The target is a Bacteroidota protein containing a T9SS type A sorting domain, and the sequence here may be just one domain of it. The binder is an antibody Fv.

Target: MPDTEDALNAFLGNGLFLVNLPKYFFDEELQFNLVNVAGERIWQNESVGQPSMIFEMGQIPTGFYILTVSSGKLKRSTLVLSNQGY

Starting Fv: VH: QVQLVQSGAEVAKPGTSVKLSCKASGYDGTNFIFQWVKQRPGQGLEWIGTIRTRSDRPGYAQKFQGKATLTADKSSKTVYMHLSSLASEDSAVYYCARATNQAGKIKLYWGQGTSVTVSS VL: DIVMTQSHLSMSTSLGDPVSITCKASQDVDVWLAWYQQKPGQSPRRLIYSYDGLAIGVPDRFTGSGAGTDFTFTISSVQAEDLAVYYCQQSLPKGKTFGGGTKLEIK

The site lies mostly on strands. It combines an acidic run (Asp27, Glu28, Glu29) with nearby Gln31, a stretch from Gln44 to Val48, and loop residues such as Arg41 and Gly72. Numbering is sequential along each chain, not by an antibody scheme. Binder residues are labelled VH or VL, and unlabelled residues are the target's.

All structures and binding effects here are computed by a prediction model, not measured. Each step is compared with the template, the best design so far, which begins as the starting Fv.

## Step 1: VH Arg52Met, VL Pro93Lys

The VH Arg52Met, VL Pro93Lys variant shows reduced predicted binding. VH Met52 still rests against Glu28 but, being uncharged, cannot keep arginine's salt bridge. VL Pro93 sits against Gln31, Ser71 and Gly72, whereas lysine finds no steady partner. Either loss could be responsible, and the template stays.

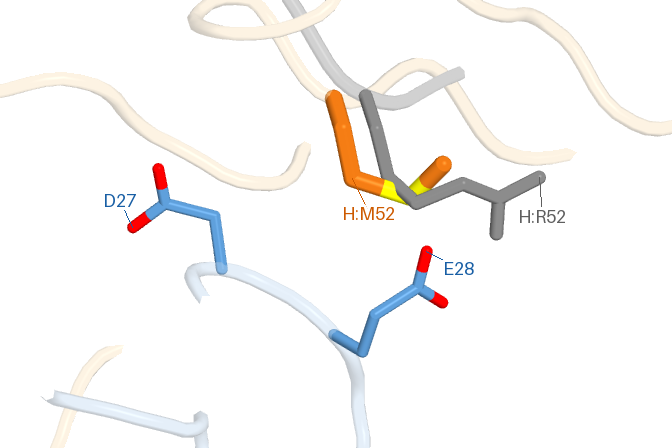
VH Arg52Met beside Asp27 and Glu28, with the old side chain gray, the new one orange and target residues blue. Here and below, any dashes link polar atoms that lie close in one sampled model; the discussion ignores those that don't recur across predictions.

## Step 2: VH Arg54Gly, VH Thr100Tyr

Looking at VH Arg54Gly with Thr100Tyr, the predicted binding verdict is neutral. Glycine gives up packing on Phe26 and Asp27 and the salt bridge to Asp27, while VH Tyr100 only grazes Val48, as threonine does. The bridge may be dispensable, or shifts in CDR-H3 packing may compensate. Neither substitution is kept.

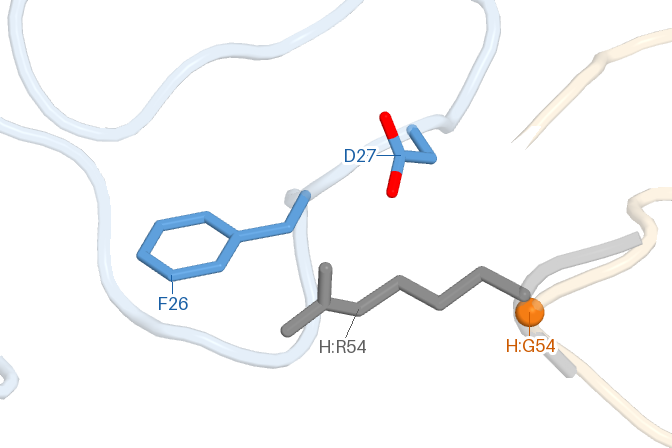
VH Arg54Gly near Phe26 and Asp27.

## Step 3: VH Ala99Leu, VL Leu92Tyr

So here's the deal with VH Ala99Leu plus VL Leu92Tyr: the variant is predicted to bind better. VH Ala99 hardly reaches Glu29 or Val48, but leucine packs against Glu29, plausibly filling spare room. VL Tyr92 only brushes Gln31, like the leucine it replaces. Nearby, VL Ser91 moves its hydrogen bond from Glu46 to Gln31, and VL Arg46 loses its bridge to Glu46. The credit can't be divided, and both substitutions enter the template.

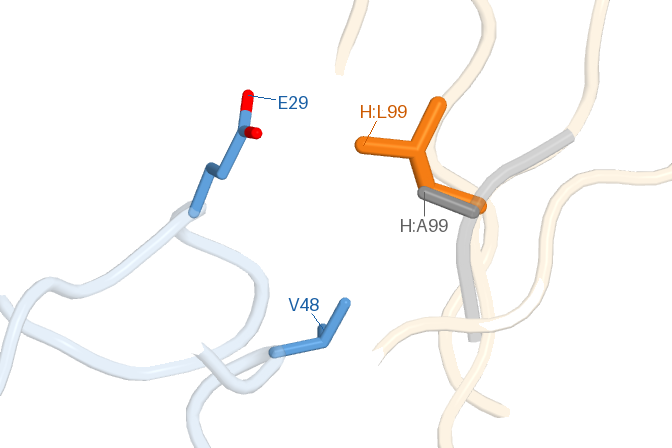
VH Ala99Leu next to Glu29 and Val48.

## Step 4: VH Ile33Val, VH Ile106Ala

The VH Ile33Val, Ile106Ala variant shows improved predicted binding. VH Val33 retains only faint contact where isoleucine packs on Asp27, Glu28 and Val48. VH Ala106 lets go of Glu29, stays against Glu46 and Ser47, and makes a backbone-to-backbone hydrogen bond with Glu46.

Smaller side chains may let CDR-H3 settle against this strand, since VH Leu99 also gains Val48 and VH Asn101 gains Ser47. Although VL Asp30 loses its salt bridge to Arg41, this becomes the template.

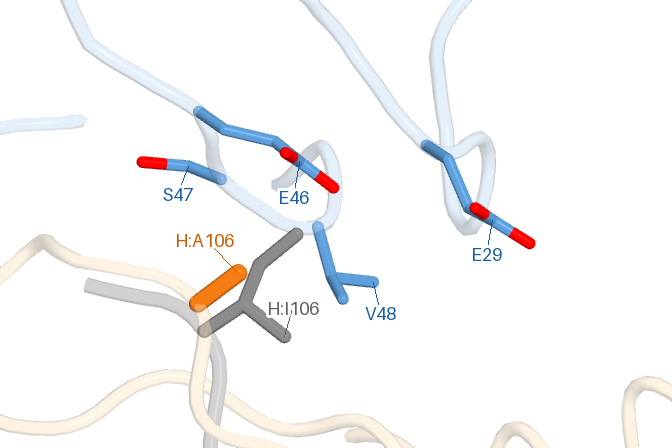
VH Ile106Ala with Glu29, Glu46, Ser47 and Val48.

## Step 5: VH Asn31Phe, VL Trp32Asn

For VH Asn31Phe with VL Trp32Asn, the predicted verdict is unfavorable. VH Phe31 trades asparagine's packing on Val48 for a glancing touch on Asp27. VL Trp32 lies across Glu29, Leu30 and Gln31, whereas asparagine contacts just Gly72, hydrogen bonding to its backbone. That bond probably cannot replace a broad ring surface. The template is unchanged.

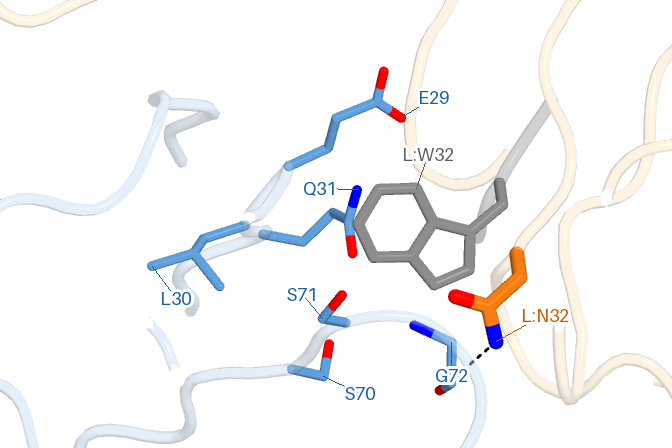
VL Trp32Asn with Glu29 to Gln31 and Ser70 to Gly72.

## Step 6: VH Phe32Ser, VH Val33Ile, VL Val31Glu

Here's the deal with VH Phe32Ser, VH Val33Ile and VL Val31Glu: together they are expected to bind better. Restored VH Ile33 packs on Glu28, Glu29 and Val48, where valine makes little contact. VH position 32 has no steady target contact before or after, and VL Glu31 swaps valine's packing on Gln31 for light contact with Gln31 and Asn33.

Elsewhere, VH Lys105 picks up Asn45, VL Trp32 reaches Ser71 and VL Ser50 packs on Gln31. Isoleucine's extra reach is a plausible contributor, though it isn't isolated. All three carry forward.

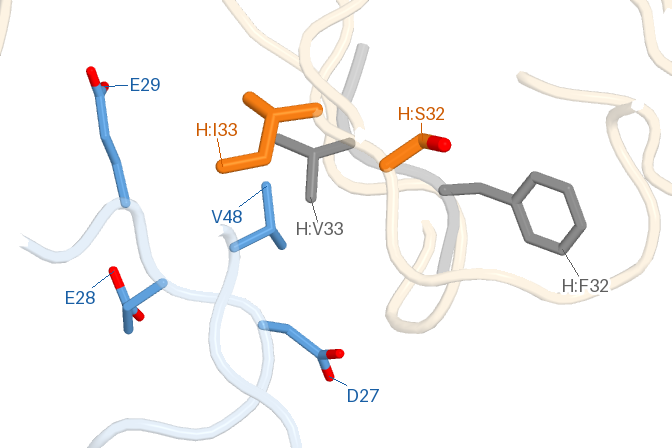
VH Val33Ile and Phe32Ser near Asp27, Glu28, Glu29 and Val48.

## Step 7: VH Arg52Ala, VL Ser91Leu, VL Pro93Asp

The variant with VH Arg52Ala, VL Ser91Leu and VL Pro93Asp shows weaker predicted binding. VH Ala52 packs on Asp27 but forfeits arginine's hydrogen bond to that backbone and its salt bridge to Glu28. VL Leu91 adds only marginal contact, VL Asp93 loses proline's packing on Lys73, and the bridge from VL Lys96 to Glu29 disappears. As in step 1, the arginine and proline go together, so their effects remain entangled. The template stands.

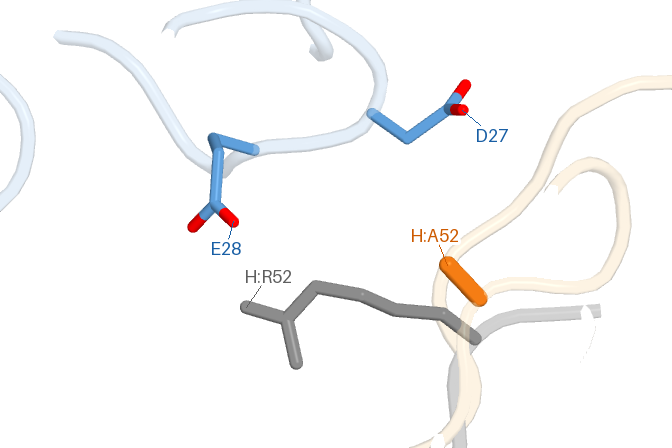
VH Arg52Ala beside Asp27 and Glu28.

## Step 8: VL Asp52Ser, VL Pro93Asp

Looking at VL Asp52Ser with Pro93Asp, the computed binding verdict is unfavorable. In the template, VL Asp52 forms a salt bridge with Arg41 and a hydrogen bond with Gln44; neutral serine scarcely reaches either. VL Asp93 only skims Lys73, despite their opposite charges. A new bridge from VL Glu31 to Arg41 apparently doesn't cover the losses, and both substitutions are dropped.

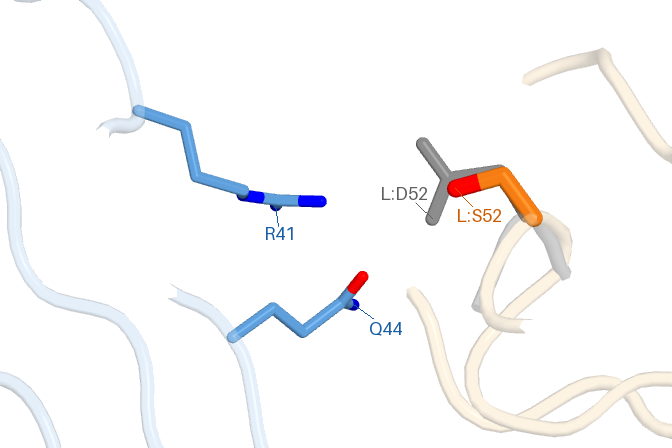
VL Asp52Ser with Arg41 and Gln44.

## Step 9: VH Gly29Ser, VH Asn31Phe

The deal with VH Gly29Ser plus Asn31Phe is that predicted binding stays about the same. VH Ser29 just reaches Gln50, and VH Phe31 turns asparagine's faint contacts into packing on Asp27, Gln50 and Pro51. The contacts don't explain why this brings no gain. Still, phenylalanine is tolerated here, which points toward VL Trp32Asn as the problem in step 5, albeit on a different template. Neither substitution is adopted.

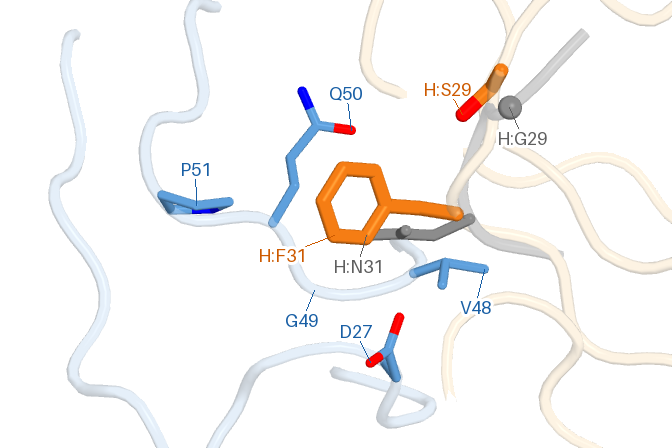
VH Asn31Phe and Gly29Ser near Asp27 and Val48 to Pro51.

## Step 10: VH Ile33Lys, VL Trp32His, VL Ser50Ala

The VH Ile33Lys, VL Trp32His, VL Ser50Ala variant shows greatly reduced predicted binding. The model cannot place it with confidence, so only the old contacts can be read. VH Ile33 packs against Glu28, Glu29 and Val48, VL Trp32 spans Glu29, Gln31 and Ser70 to Gly72, and VL Ser50 hydrogen bonds to Gln31. Adding a charge, shrinking the ring and removing the hydroxyl probably disturbs too much at once. The template is retained.

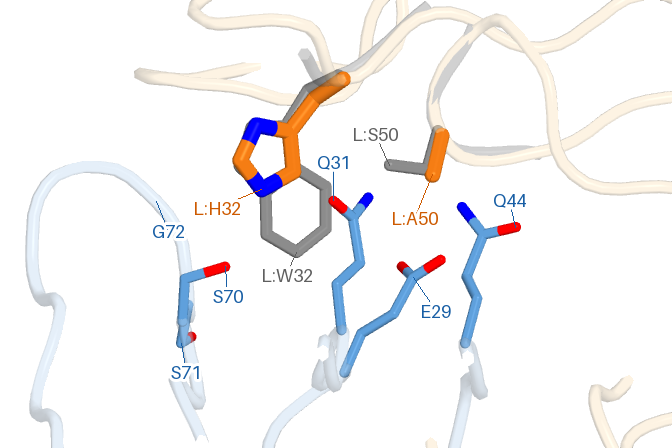
VL Trp32His and Ser50Ala, laid onto the template's pose, with Glu29, Gln31, Gln44 and Ser70 to Gly72.

## Step 11: VH Ile33Ala, VL Asp52Thr

For VH Ile33Ala with VL Asp52Thr, the modelled binding verdict is unfavorable. Alanine keeps none of isoleucine's packing. VL Thr52 hydrogen bonds to Arg41 and Gln44 but lacks aspartate's charge, so the salt bridge goes. Together with step 8, this suggests that Arg41 prefers an acidic partner, although the missing VH packing could also explain the result. The template stays.

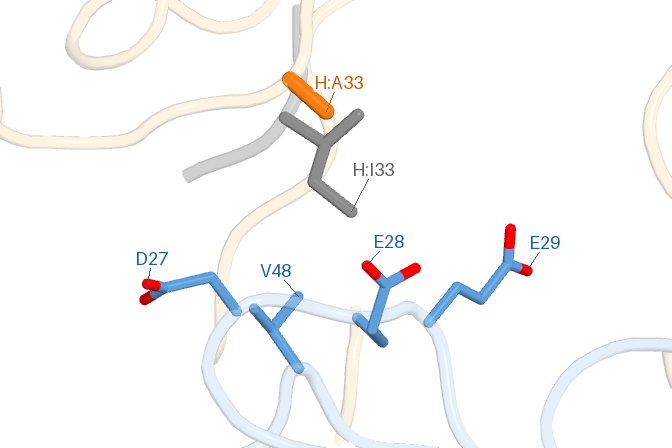
VH Ile33Ala near Asp27, Glu28, Glu29 and Val48.

## Step 12: VL Tyr49Ser, VL Gly53Tyr

So here's the deal with VL Tyr49Ser plus Gly53Tyr: it is predicted to bind worse. Framework residue VL Tyr49 covers Gln44, Asn45 and Glu46, while serine offers just a hydrogen bond to Glu46. VL Tyr53 takes over that surface and hydrogen bonds to Asn45.

However, VL Arg46 loses the bridge to Glu46 that it has in this template, and VH Ile33 and VH Lys105 lose some packing. Moving the ring seems to unsettle the wider interface, and the variant is set aside.

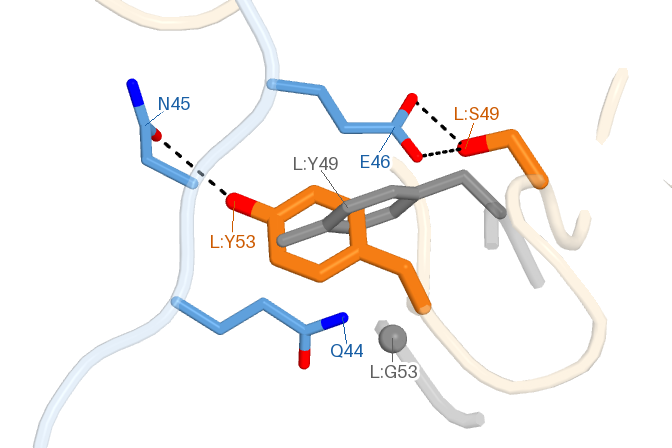
VL Tyr49Ser and Gly53Tyr along Gln44, Asn45 and Glu46.

## Step 13: VH Ile33Ser, VH Lys105Tyr, VL Asp30Thr

The variant carrying VH Ile33Ser, VH Lys105Tyr and VL Asp30Thr shows lower predicted binding. VH Ser33 hydrogen bonds to Glu29 but leaves Glu28 and Val48. VH Tyr105 barely meets Asn45, where lysine packs on both Asn45 and Glu46. VL Thr30 loses aspartate's salt bridge to Lys75, and VH Arg54 loses its bridge to Asp27. New hydrogen bonds apparently don't repay the lost packing and charge pairing, so the template holds.

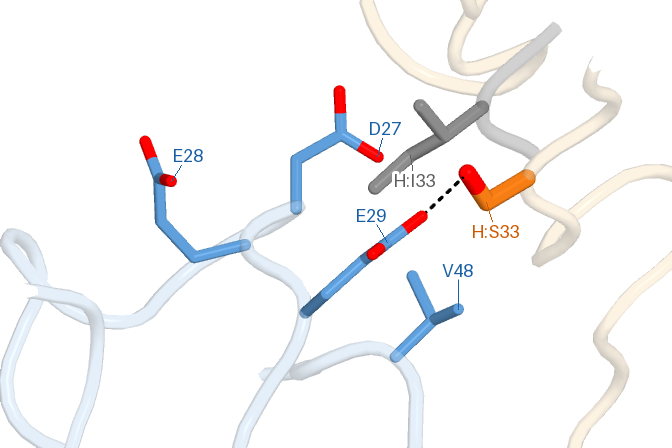
VH Ile33Ser with Asp27, Glu28, Glu29 and Val48.

## Step 14: VH Gly104Asp, VH Lys105Arg, VL Pro93Gly

Looking at VH Gly104Asp, VH Lys105Arg and VL Pro93Gly, the predicted verdict is unfavorable. The backbone of VH Gly104 hydrogen bonds to Asn45 and Ser47, but aspartate makes no steady contact. VH Arg105 only grazes Asn45, and VL Gly93 leaves Lys73.

CDR-H3 also rearranges: VH Thr100 gains backbone bonds, while VH Asn101 and VH Ala106 lose their bonds to the target backbone. Glycine may permit a loop shape that aspartate disfavors. Nothing carries forward.

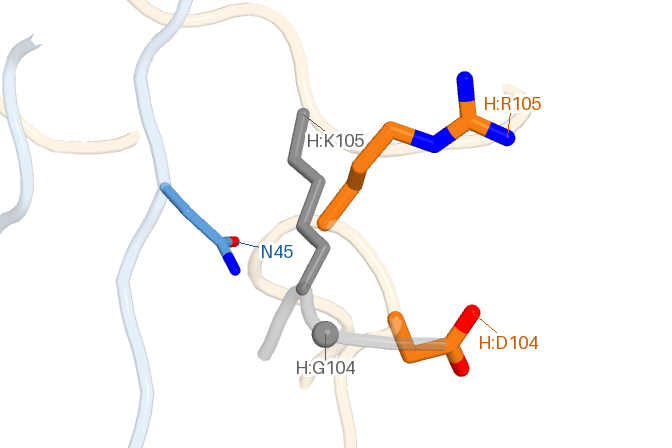
VH Gly104Asp and Lys105Arg near Asn45, with the old binder laid onto the new pose.

## Step 15: VH Asn31His, VH Ile33His, VL Trp32Arg

Here's the deal with VH Asn31His, VH Ile33His and VL Trp32Arg: the variant is expected to bind far worse. VH His31 gains packing on Val48, but VH His33 only brushes Asp27 and Glu29. VL Arg32 keeps Gln31 and hydrogen bonds to Ser70, yet covers much less than tryptophan. As in step 10, a large drop accompanies replacing both VH Ile33 and VL Trp32, suggesting that their shape matters more than possible charge pairing with the acidic run. The template stays.

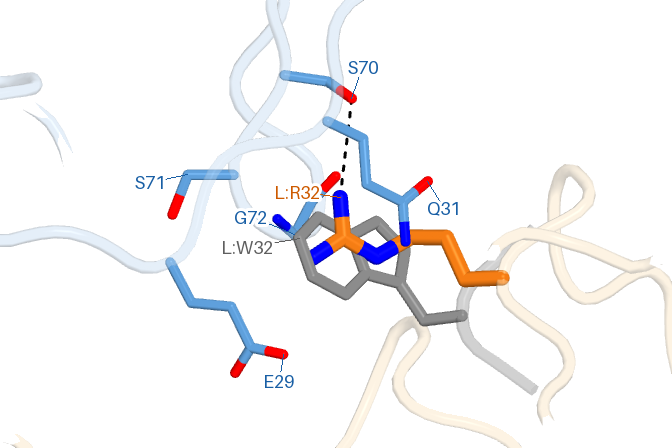
VL Trp32Arg with Glu29, Gln31 and Ser70 to Gly72.

## The resulting design and what the target favors

The best design overall is the step 6 template: VH: QVQLVQSGAEVAKPGTSVKLSCKASGYDGTNSIFQWVKQRPGQGLEWIGTIRTRSDRPGYAQKFQGKATLTADKSSKTVYMHLSSLASEDSAVYYCARLTNQAGKAKLYWGQGTSVTVSS VL: DIVMTQSHLSMSTSLGDPVSITCKASQDVDEWLAWYQQKPGQSPRRLIYSYDGLAIGVPDRFTGSGAGTDFTFTISSVQAEDLAVYYCQQSYPKGKTFGGGTKLEIK

It differs from the start by VH Phe32Ser, Ala99Leu and Ile106Ala, and VL Val31Glu and Leu92Tyr. It is predicted to bind far better than the starting Fv, with a confidently modelled interface.

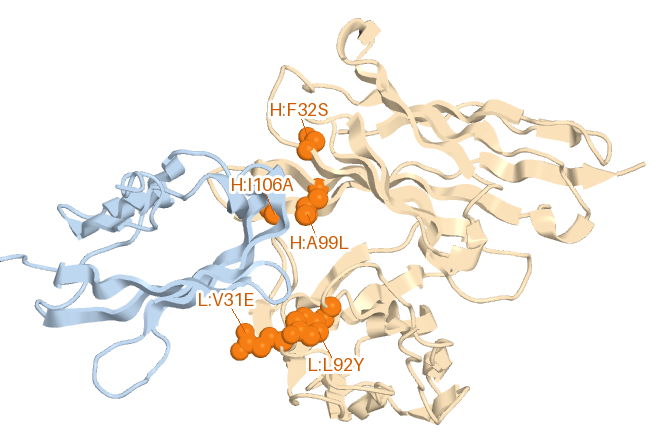
The whole final complex, with the target pale blue, the binder pale orange and side chains that differ from the start as orange spheres.

Since substitutions always come in groups, these preferences are inferences. The predictions favor nonpolar packing around Glu29 and Val48, supplied by VH Ile33 and VH Leu99, and a broad aromatic ring at VL 32 reaching from Gln31 to Gly72. Along the Gln44 to Val48 strand, they favor small residues at VH 104 and 106 that hydrogen bond through their backbones, supported by VH Asn101, VH Lys105 and VL Tyr49. VL Tyr92 and VL Pro93 pack against the loop at Lys73.

Around that packing, the predictions favor matched charges: VH Arg52 for Glu28, VL Arg46 and VL Lys96 for Glu29, and VL Asp52 and VL Asp30 for Arg41 and Lys75 respectively. VH 31 and 54 look more forgiving. They argue against tiny or polar residues at VH 33, removing those charges, or replacing VH Gly104 or VL Pro93. Above all, they disfavor giving up VH Ile33 and VL Trp32 together.